# Nanobody substitutions against a DUF1330 protein

The target is a DUF1330 domain-containing protein from Pseudomonadota.

Target sequence: MTAYIIVGLTPKDAEKLQQYGARVASTLAKYSGEVLVKGSVEQLHGKFEHKAQVILEFPSREDAYNWYHSEEYQALISTRDLGMDSQFQLIG

Starting nanobody, numbered sequentially along the chain: EVQLVESGGGVVQPGGSLRLSCAASGFIYIFDVMYWYRQAAGIERELIASILSDGDAHYVDSVKGRFTISRDNSENTMYLQMNSLRAEDTGLYYCAAGNIYNSRSFGDFRLYWGQGTLVTVSS

Predicted complex (target, then binder):
């Protein structure tokens, strides 16, 4: 069953965000992860503290979970956190 | 052909003020985010402030309360008002800008840089 990782983000250091982004795509490929949609948030109701969202799509919950916890992706987290504030949620 | 040009740098005494400008040309969109970075001699350049297209601004702790970033989307120009300047504020100040939200990949975006404007705080 298709699963999704929902990322809320607010950019901070652009150079770090760019370094992170340049390496993320190769970490997704092993788990067949793809960017489904990315964009700025227009708040329709409720509270959401970030300015943008990215939705990643995976063939299964197991693929999504294994991607996030992979050695390859985990190695990028320190750069990620310098480049943006974010929250990651797995659904599906 | 996108160009960012900084201006307004100069020599000031401690406690003084300067206003930097960054004018963008050759870009047909409003940038999602614009940044000020600075680079002191012998140090990697560092982010000091950023501003989103809706005017939301972020500052690093060392400049909070002293510096104010703003932008004019109709003129495609960003500003940095620097007050209560200190010797440690001396450096090259760079404008940067990018479109983060319009990329098709998670972190893929183009970042444009200016050439820098020098700020010297000395007595």
């Amino acid at each position: 069953m298709t699963a999704y990782i929902i990322v809320g983000l607010t950019p901070k250091d652009a150079e770090k965000l760019q370094q992170y982004g340049a390496r993320v795509a190769s970490t997704l490929a092993k788990y067949s992860g793809e960017v489904l949609v990315k964009g700025s948030v227009e708040q329709l109701h409720g509270k959401f503290e970030h300015k943008a969202q990215v939705i990643l799509e995976f063939p299964s919950r197991e693929d999504a979970y294994n991607w996030y916890h992979s050695e390859e992706y985990q190695a990028l987290i320190s750069t990620r956190d310098l480049g943006m504030d974010s929250q990651f949620q797995l659904i599906g | 052909e996108v160009q960012l040009v900084e201006s307004g740098g100069g020599v000031v005494q401690p406690g003084g003020s300067l206003r930097l400008s960054c004018a963008a040309s050759g870009f047909i969109y409003i940038f999602d985010v614009m940044y000020w970075y600075r680079q002191a001699a012998g140090i990697e350049r560092e982010l000091i402030a950023s501003i989103l297209s809706d005017g939301d601004a972020h500052y690093v702790d060392s400049v909070k309360g002293r510096f104010t970033i703003s932008r004019d989307n109709s003129e495609n120009t960003m500003y940095l008002q620097m007050n209560s300047l200190r010797a440690e504020d001396t450096g090259l100040y760079y404008c940067a800008a990018g479109n983060i939200y319009n990329s098709r990949s998670f972190g893929d975006f183009r970042l444009y840089w200016g050439q820098g404007t020098l700020v010297t705080v000395s007595s």

Every verdict on binding is a prediction from a modelled interface, with structures and outcomes alike computed rather than measured.

## CDR3 along the target's strands and helices

Binder I100 rests against target P11 and L17 and makes a backbone hydrogen bond to K38. Does I100→P make the binder stick better?

Prediction: No, it makes binding worse. P100 keeps the hydrogen bond but loses the packing, and binder F109 loses its backbone bond to target Q18. Proline's rigid ring may restrict the shape of the loop. The starting design remains the current lead.

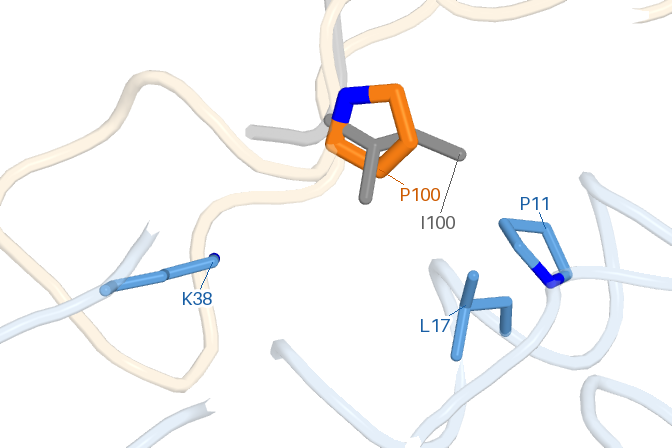
I100→P beside target P11, L17 and K38, with the old side chain gray, the new one orange and target residues blue. Each close-up shows one of several predicted models, with close polar atoms joined by dashes; a bond that most other predictions lack is treated as absent in the text.

The next step pairs I100→Q, at the same packing site, with R110→N, where the arginine only grazes target Q18. Is this variant a stronger or weaker binder than the current lead?

Prediction: Neither, about on par, and it is not kept. Q100 makes only glancing contacts and N110 no steady ones, while binder D32 and D108 gain hydrogen bonds to target S40 and K38. These may offset the lost packing.

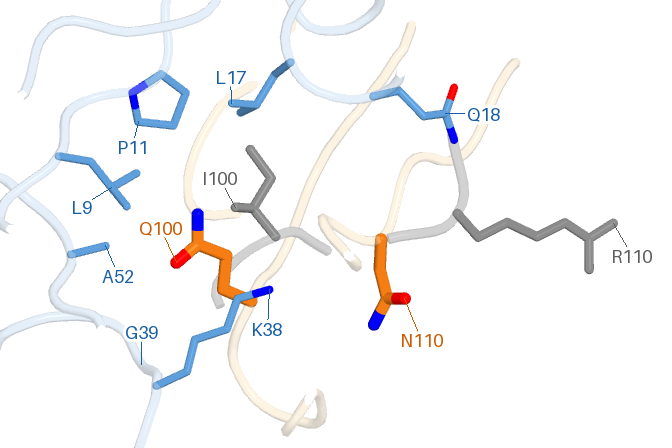
I100→Q and R110→N near target P11, L17, Q18 and K38.

Binder F106 lies against a hydrophobic patch formed by target V7, Y20, V24 and V54. What does F106→V do to binding?

Prediction: It leaves binding essentially unchanged, and the current lead keeps F106. Valine merely brushes target G21 and K38. The contacts do not explain why giving up the patch costs so little.

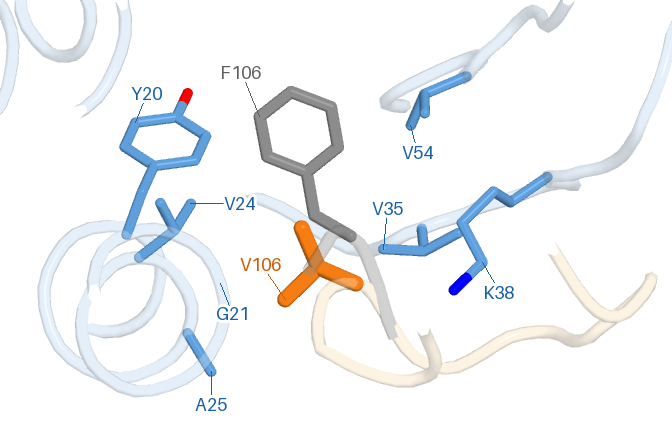
F106→V with target Y20, G21, V24, K38 and V54.

Binder R104 skims target V35, while L111 leans on A14 and Q18 in a target helix. Do R104→G and L111→V together tighten or loosen the modelled complex?

Prediction: They tighten it, and this variant becomes the current lead. V111 keeps both helix contacts, and binder F106 now reaches target L28 and W67. A flexible glycine or a smaller side chain at 111 may let the loop settle, but neither substitution is tested alone.

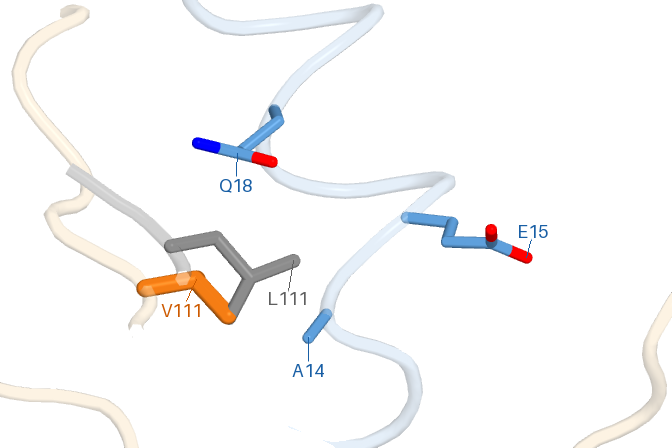
L111→V beside target A14, E15 and Q18.

Binder G98 has no lasting contact with the target. In your view, does G98→A help the binder hold on?

Prediction: No, binding stays roughly where it was, so G98 remains. Alanine makes no steady contact either. Elsewhere, binder Y35 gains a hydrogen bond to the backbone of target K12, and binder F106 loses target W67. The added methyl group seems tolerated but of little use.

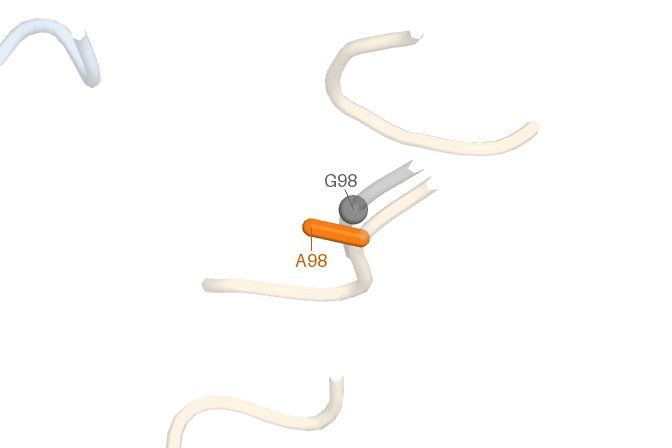
G98→A, with no target residue close enough to draw.

Binder N102 lightly touches target K38, and binder F109 covers target L17, Y20 and G21. Is the variant with N102→R and F109→Y stronger or weaker than the current lead?

Prediction: Weaker, and it is set aside. Both new residues keep the old contacts, while binder F106 trades target Y20 for V35. A positive charge near target K38 could be unfavorable, as could a hydroxyl on a hydrophobic surface; this step cannot separate them.

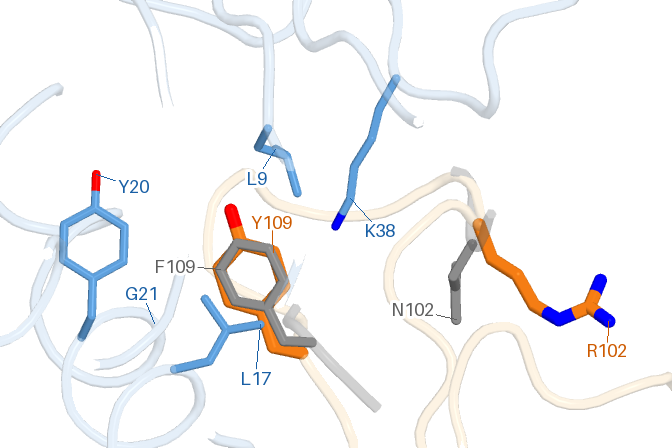
F109→Y and N102→R near target L17, Y20, G21 and K38.

## CDR2 and its neighboring loops

In CDR2, binder H58 makes no steady contact with the target. How does H58→R affect binding?

Prediction: It enhances binding, and R58 joins the current lead. The arginine forms a salt bridge with target D85 and lies against K12. Its long reach probably gains enough from these contacts to outweigh the nearby positive charge of that lysine.

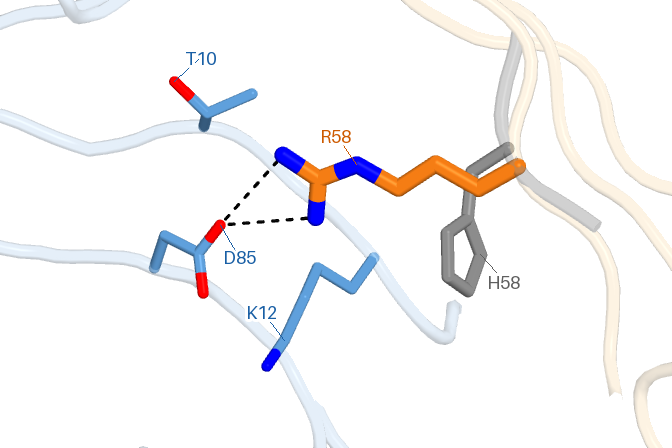
H58→R with target T10, K12 and D85.

In CDR3, binder N102 now brushes target V37, K38 and G39, while F109 still covers target L17, Y20 and G21. Do N102→D and F109→V tighten or loosen the complex?

Prediction: They loosen it, and neither is kept. D102 has no steady contact. V109 gains a backbone hydrogen bond to target Q18 but packs only against L17. Losing the ring's broad cover of the helix is a plausible cause, though the aspartate may contribute.

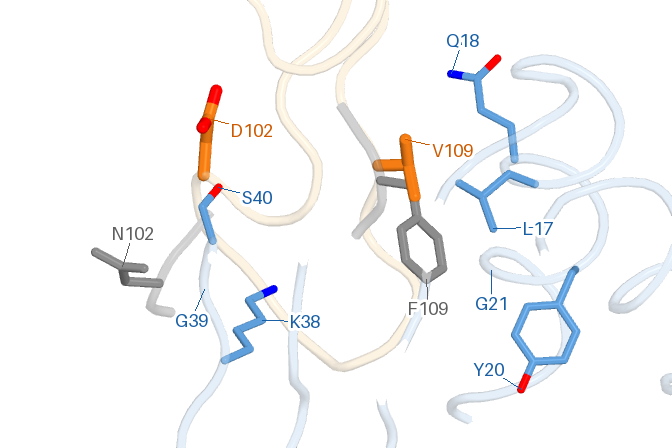
F109→V and N102→D near target L17, Q18, Y20, G21 and K38.

Binder L52 sits against the target strand residues T10 and K51, and binder N102 remains at the edge of target V37 to G39. Does combining L52→E with N102→Q make the binder stick better?

Prediction: No, binding worsens, and the current lead stands. E52 touches target K51 without forming a salt bridge and loses T10, while Q102 only grazes K38. Binder D56 gains a salt bridge to target K51, but CDR1 loses contacts with target P11, K12 and S40. Position 52 may need a nonpolar surface more than a complementary charge.

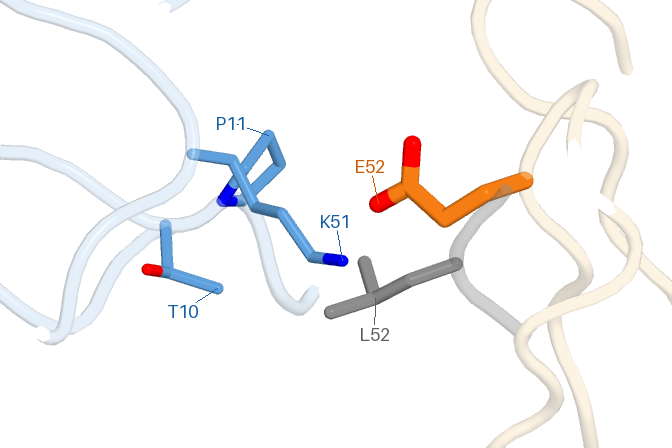
L52→E beside target T10, P11 and K51.

In CDR1, binder Y35 spans target K12, D13 and A14. Suppose Y35→V accompanies L52→K, which replaces the leucine against target T10 and K51. Is the result a stronger or weaker binder?

Prediction: Far weaker, and the pair is dropped. V35 scarcely reaches target K12 and A14, and K52 keeps only T10. The shorter side chain probably leaves a gap, and the new lysine may be repelled by target K51.

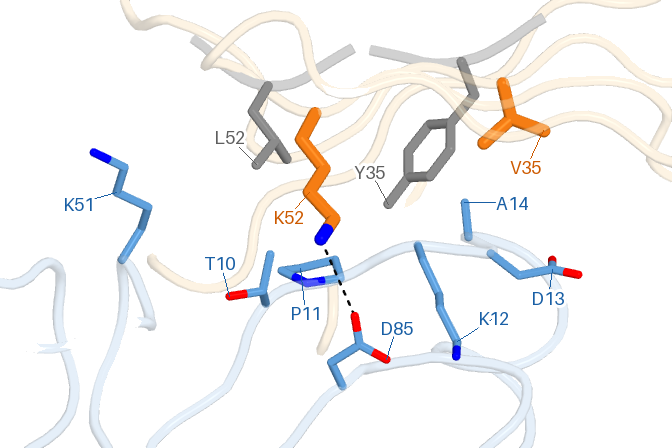
L52→K and Y35→V with target T10, K12, D13, A14 and K51.

Binder D54 forms a salt bridge with target K51, beside the contacts that binder L52 makes with target T10 and K51. What do L52→M and D54→L do to binding?

Prediction: They impair it and are not carried forward. Methionine preserves the packing, but L54 hardly touches target K51 and cannot pair with its charge. The missing salt bridge is the likelier cause, although the substitutions are not tested separately.

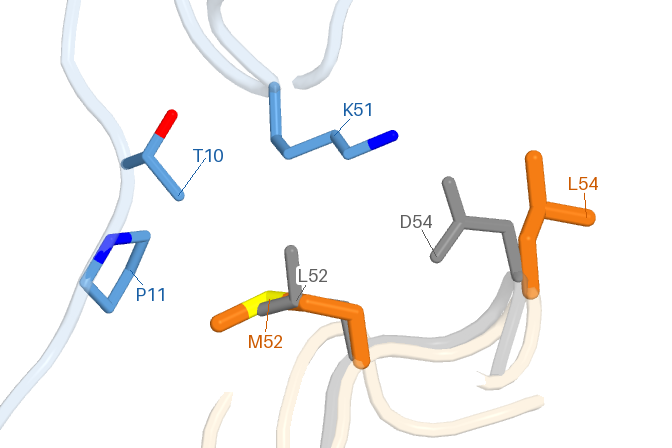
L52→M and D54→L near target T10, P11 and K51.

## The helical face and the strands beside it

Binder V111 nestles against target A14 and Q18. In the model, does V111→G tighten or loosen the complex?

Prediction: It loosens the complex, so V111 stays. Glycine loses both contacts, with no other contact changes. Since leucine and valine both reach this helix, the position appears to need some hydrophobic bulk.

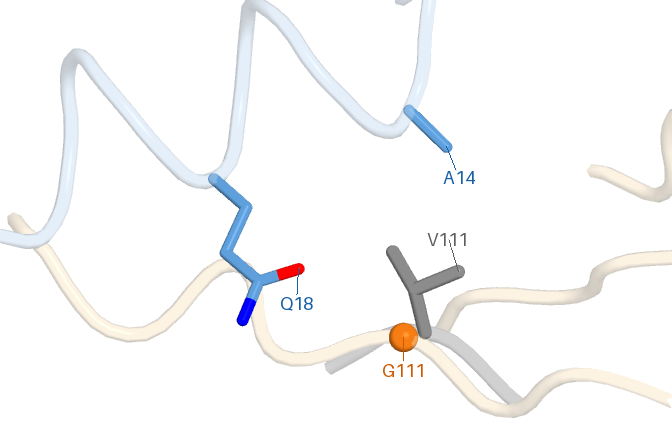
V111→G beside target A14 and Q18.

Binder D32 hydrogen-bonds to target S40, and binder S105 makes a backbone hydrogen bond to target K38. Would you expect D32→N with S105→F to improve the grip?

Prediction: No, binding becomes much worse, and both are discarded. N32 keeps its bond, but F105 has no steady contact, and neighboring F106 loses target Y20 and V24. This suggests that a bulky residue at 105 disturbs the loop, without ruling out a cost from the lost charge at 32.

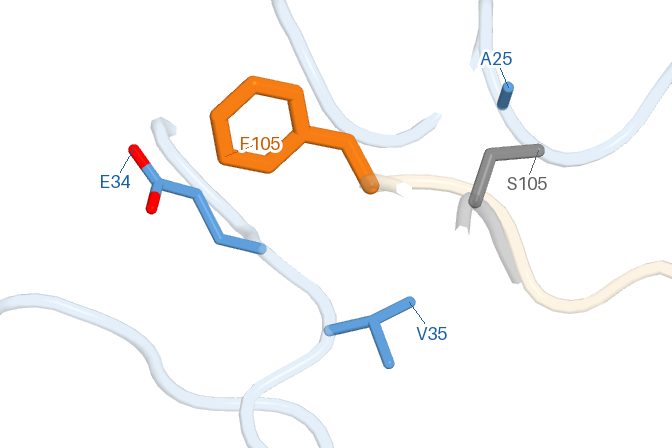
S105→F near target A25, E34 and V35.

Now take L52→N, where the leucine meets target T10 and K51, together with F109→L, where the ring meets target L17, Y20 and G21. Is this variant stronger or weaker than the current lead?

Prediction: Much weaker, leaving the current lead in place. N52 only skims target K51, and L109 holds only L17. Thinning the packing at two separate sites probably accounts for the large drop.

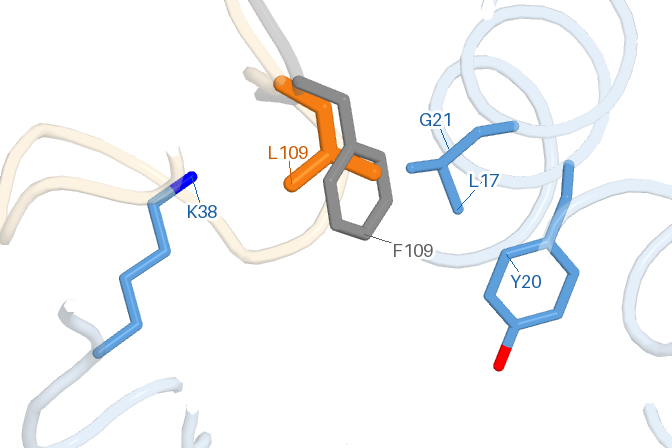
F109→L with target L17, Y20, G21 and K38.

In the current lead, F106 fits among target Y20, V24, L28, V54, L56 and W67, with F109 nearby on target L17, Y20 and G21. What happens to binding with F106→P and F109→V?

Prediction: It is impaired, and both phenylalanines stay. P106 contacts target A25, L28 and V35, while V109 retains only L17. Valine at 106 is tolerated in the starting design, so the cost may come from proline's rigidity or the change at 109 more than from losing the ring at 106.

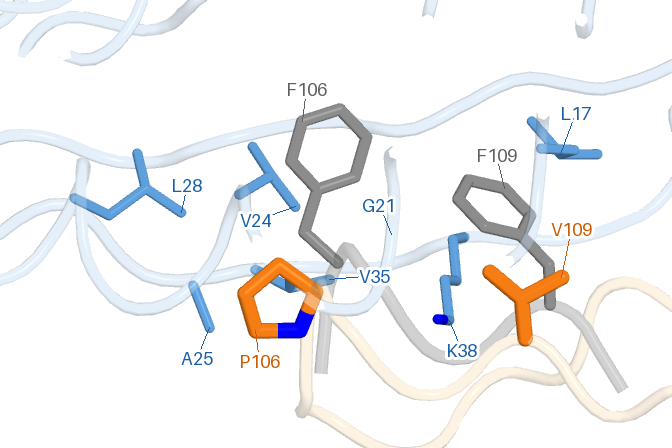
F106→P and F109→V near target L17, G21, A25, L28 and V35.

Binder Y101 now only brushes target K38 and G39, and binder L52 still rests on target T10 and K51. Do L52→F and Y101→D tighten or loosen the complex?

Prediction: They tighten it, and both enter the current lead. F52 adds target P11 to the existing contacts, D101 makes a backbone hydrogen bond to target K38, and binder D56 regains its salt bridge with target K51. Binder Y35 loses target K12 and D13. Broader nonpolar packing and an acidic residue near a lysine could each help, in unknown shares.

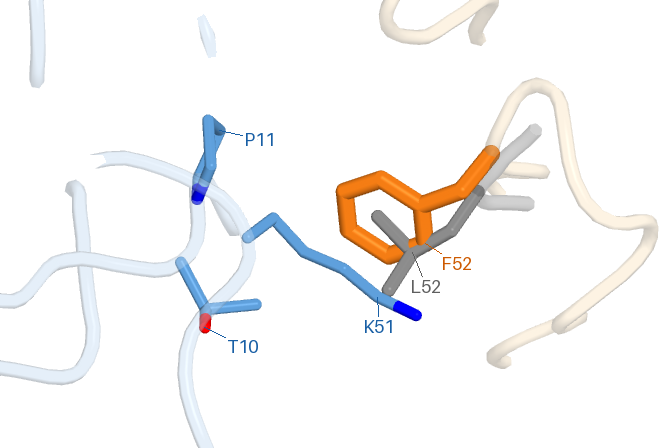
L52→F beside target T10, P11 and K51.

Binder D56 lies against target K51 and pairs with its charge, while binder S105 keeps its backbone bond to target K38. Does D56→Y with S105→F make the binder stick better?

Prediction: No, it makes binding far worse, and the pair is rejected. Neither new residue holds a steady contact, and binder I100 and N102 lose packing along target V37 to G39, although binder R58 regains a salt bridge to target D85. Both steps containing S105→F fare very poorly, which casts suspicion on it, but the lost charge pair at 56 may matter too.

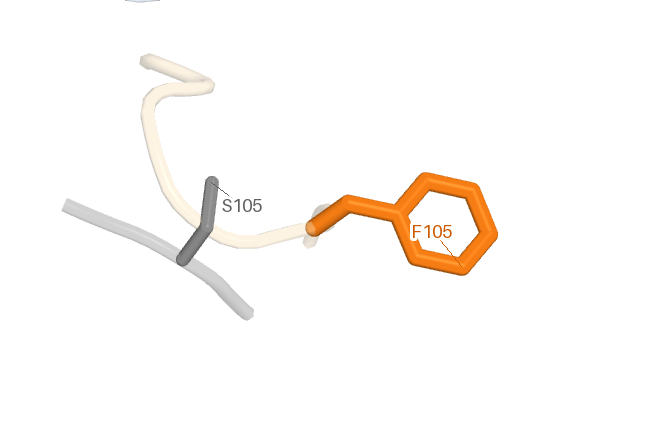
S105→F, with the old binder laid onto the new pose and no target residue close enough to draw.

## The interface as a whole

The best design of the series carries L52→F, H58→R, Y101→D, R104→G and L111→V. It is predicted to bind far better than the start, and its interface is modelled with confidence.

Final sequence: EVQLVESGGGVVQPGGSLRLSCAASGFIYIFDVMYWYRQAAGIERELIASIFSDGDARYVDSVKGRFTISRDNSENTMYLQMNSLRAEDTGLYYCAAGNIDNSGSFGDFRVYWGQGTLVTVSS

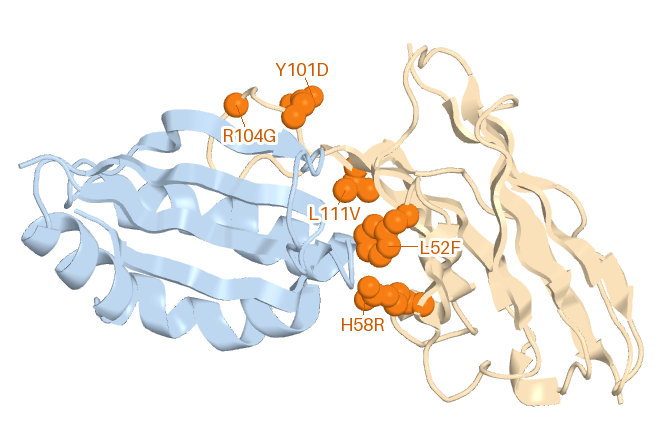
The final complex, with the target pale blue, the binder pale orange and side chains that differ from the start as orange spheres.

What, then, does this target want? On its helical face, the predictions favor hydrophobic cover: binder F109 over target L17, Y20 and G21, and a compact side chain such as V111 against target A14 and Q18. Binder F106 fills the adjoining patch, though valine does about as well in the starting design. Binder Y35 and the unvaried framework residues Y37, R45, L47 and W113 hold target D13 to E15.

Around target K51, the predictions favor a large nonpolar residue at binder position 52, supported by acidic D54 and D56. Along target V37 to S40, they favor a CDR3 that offers backbone hydrogen bonds, with D101, N102, G104 and S105 in the best loop. Arginine at binder position 58 helps as a single substitution, although its salt bridge to target D85 does not persist in the final model.

The predictions argue against proline at binder position 100 and glycine at 111. With less certainty, because the evidence comes from paired substitutions, they also disfavor polar or charged residues at 52, loss of the acids at 54 and 56, bulk at 105, and smaller side chains at 35 and 109.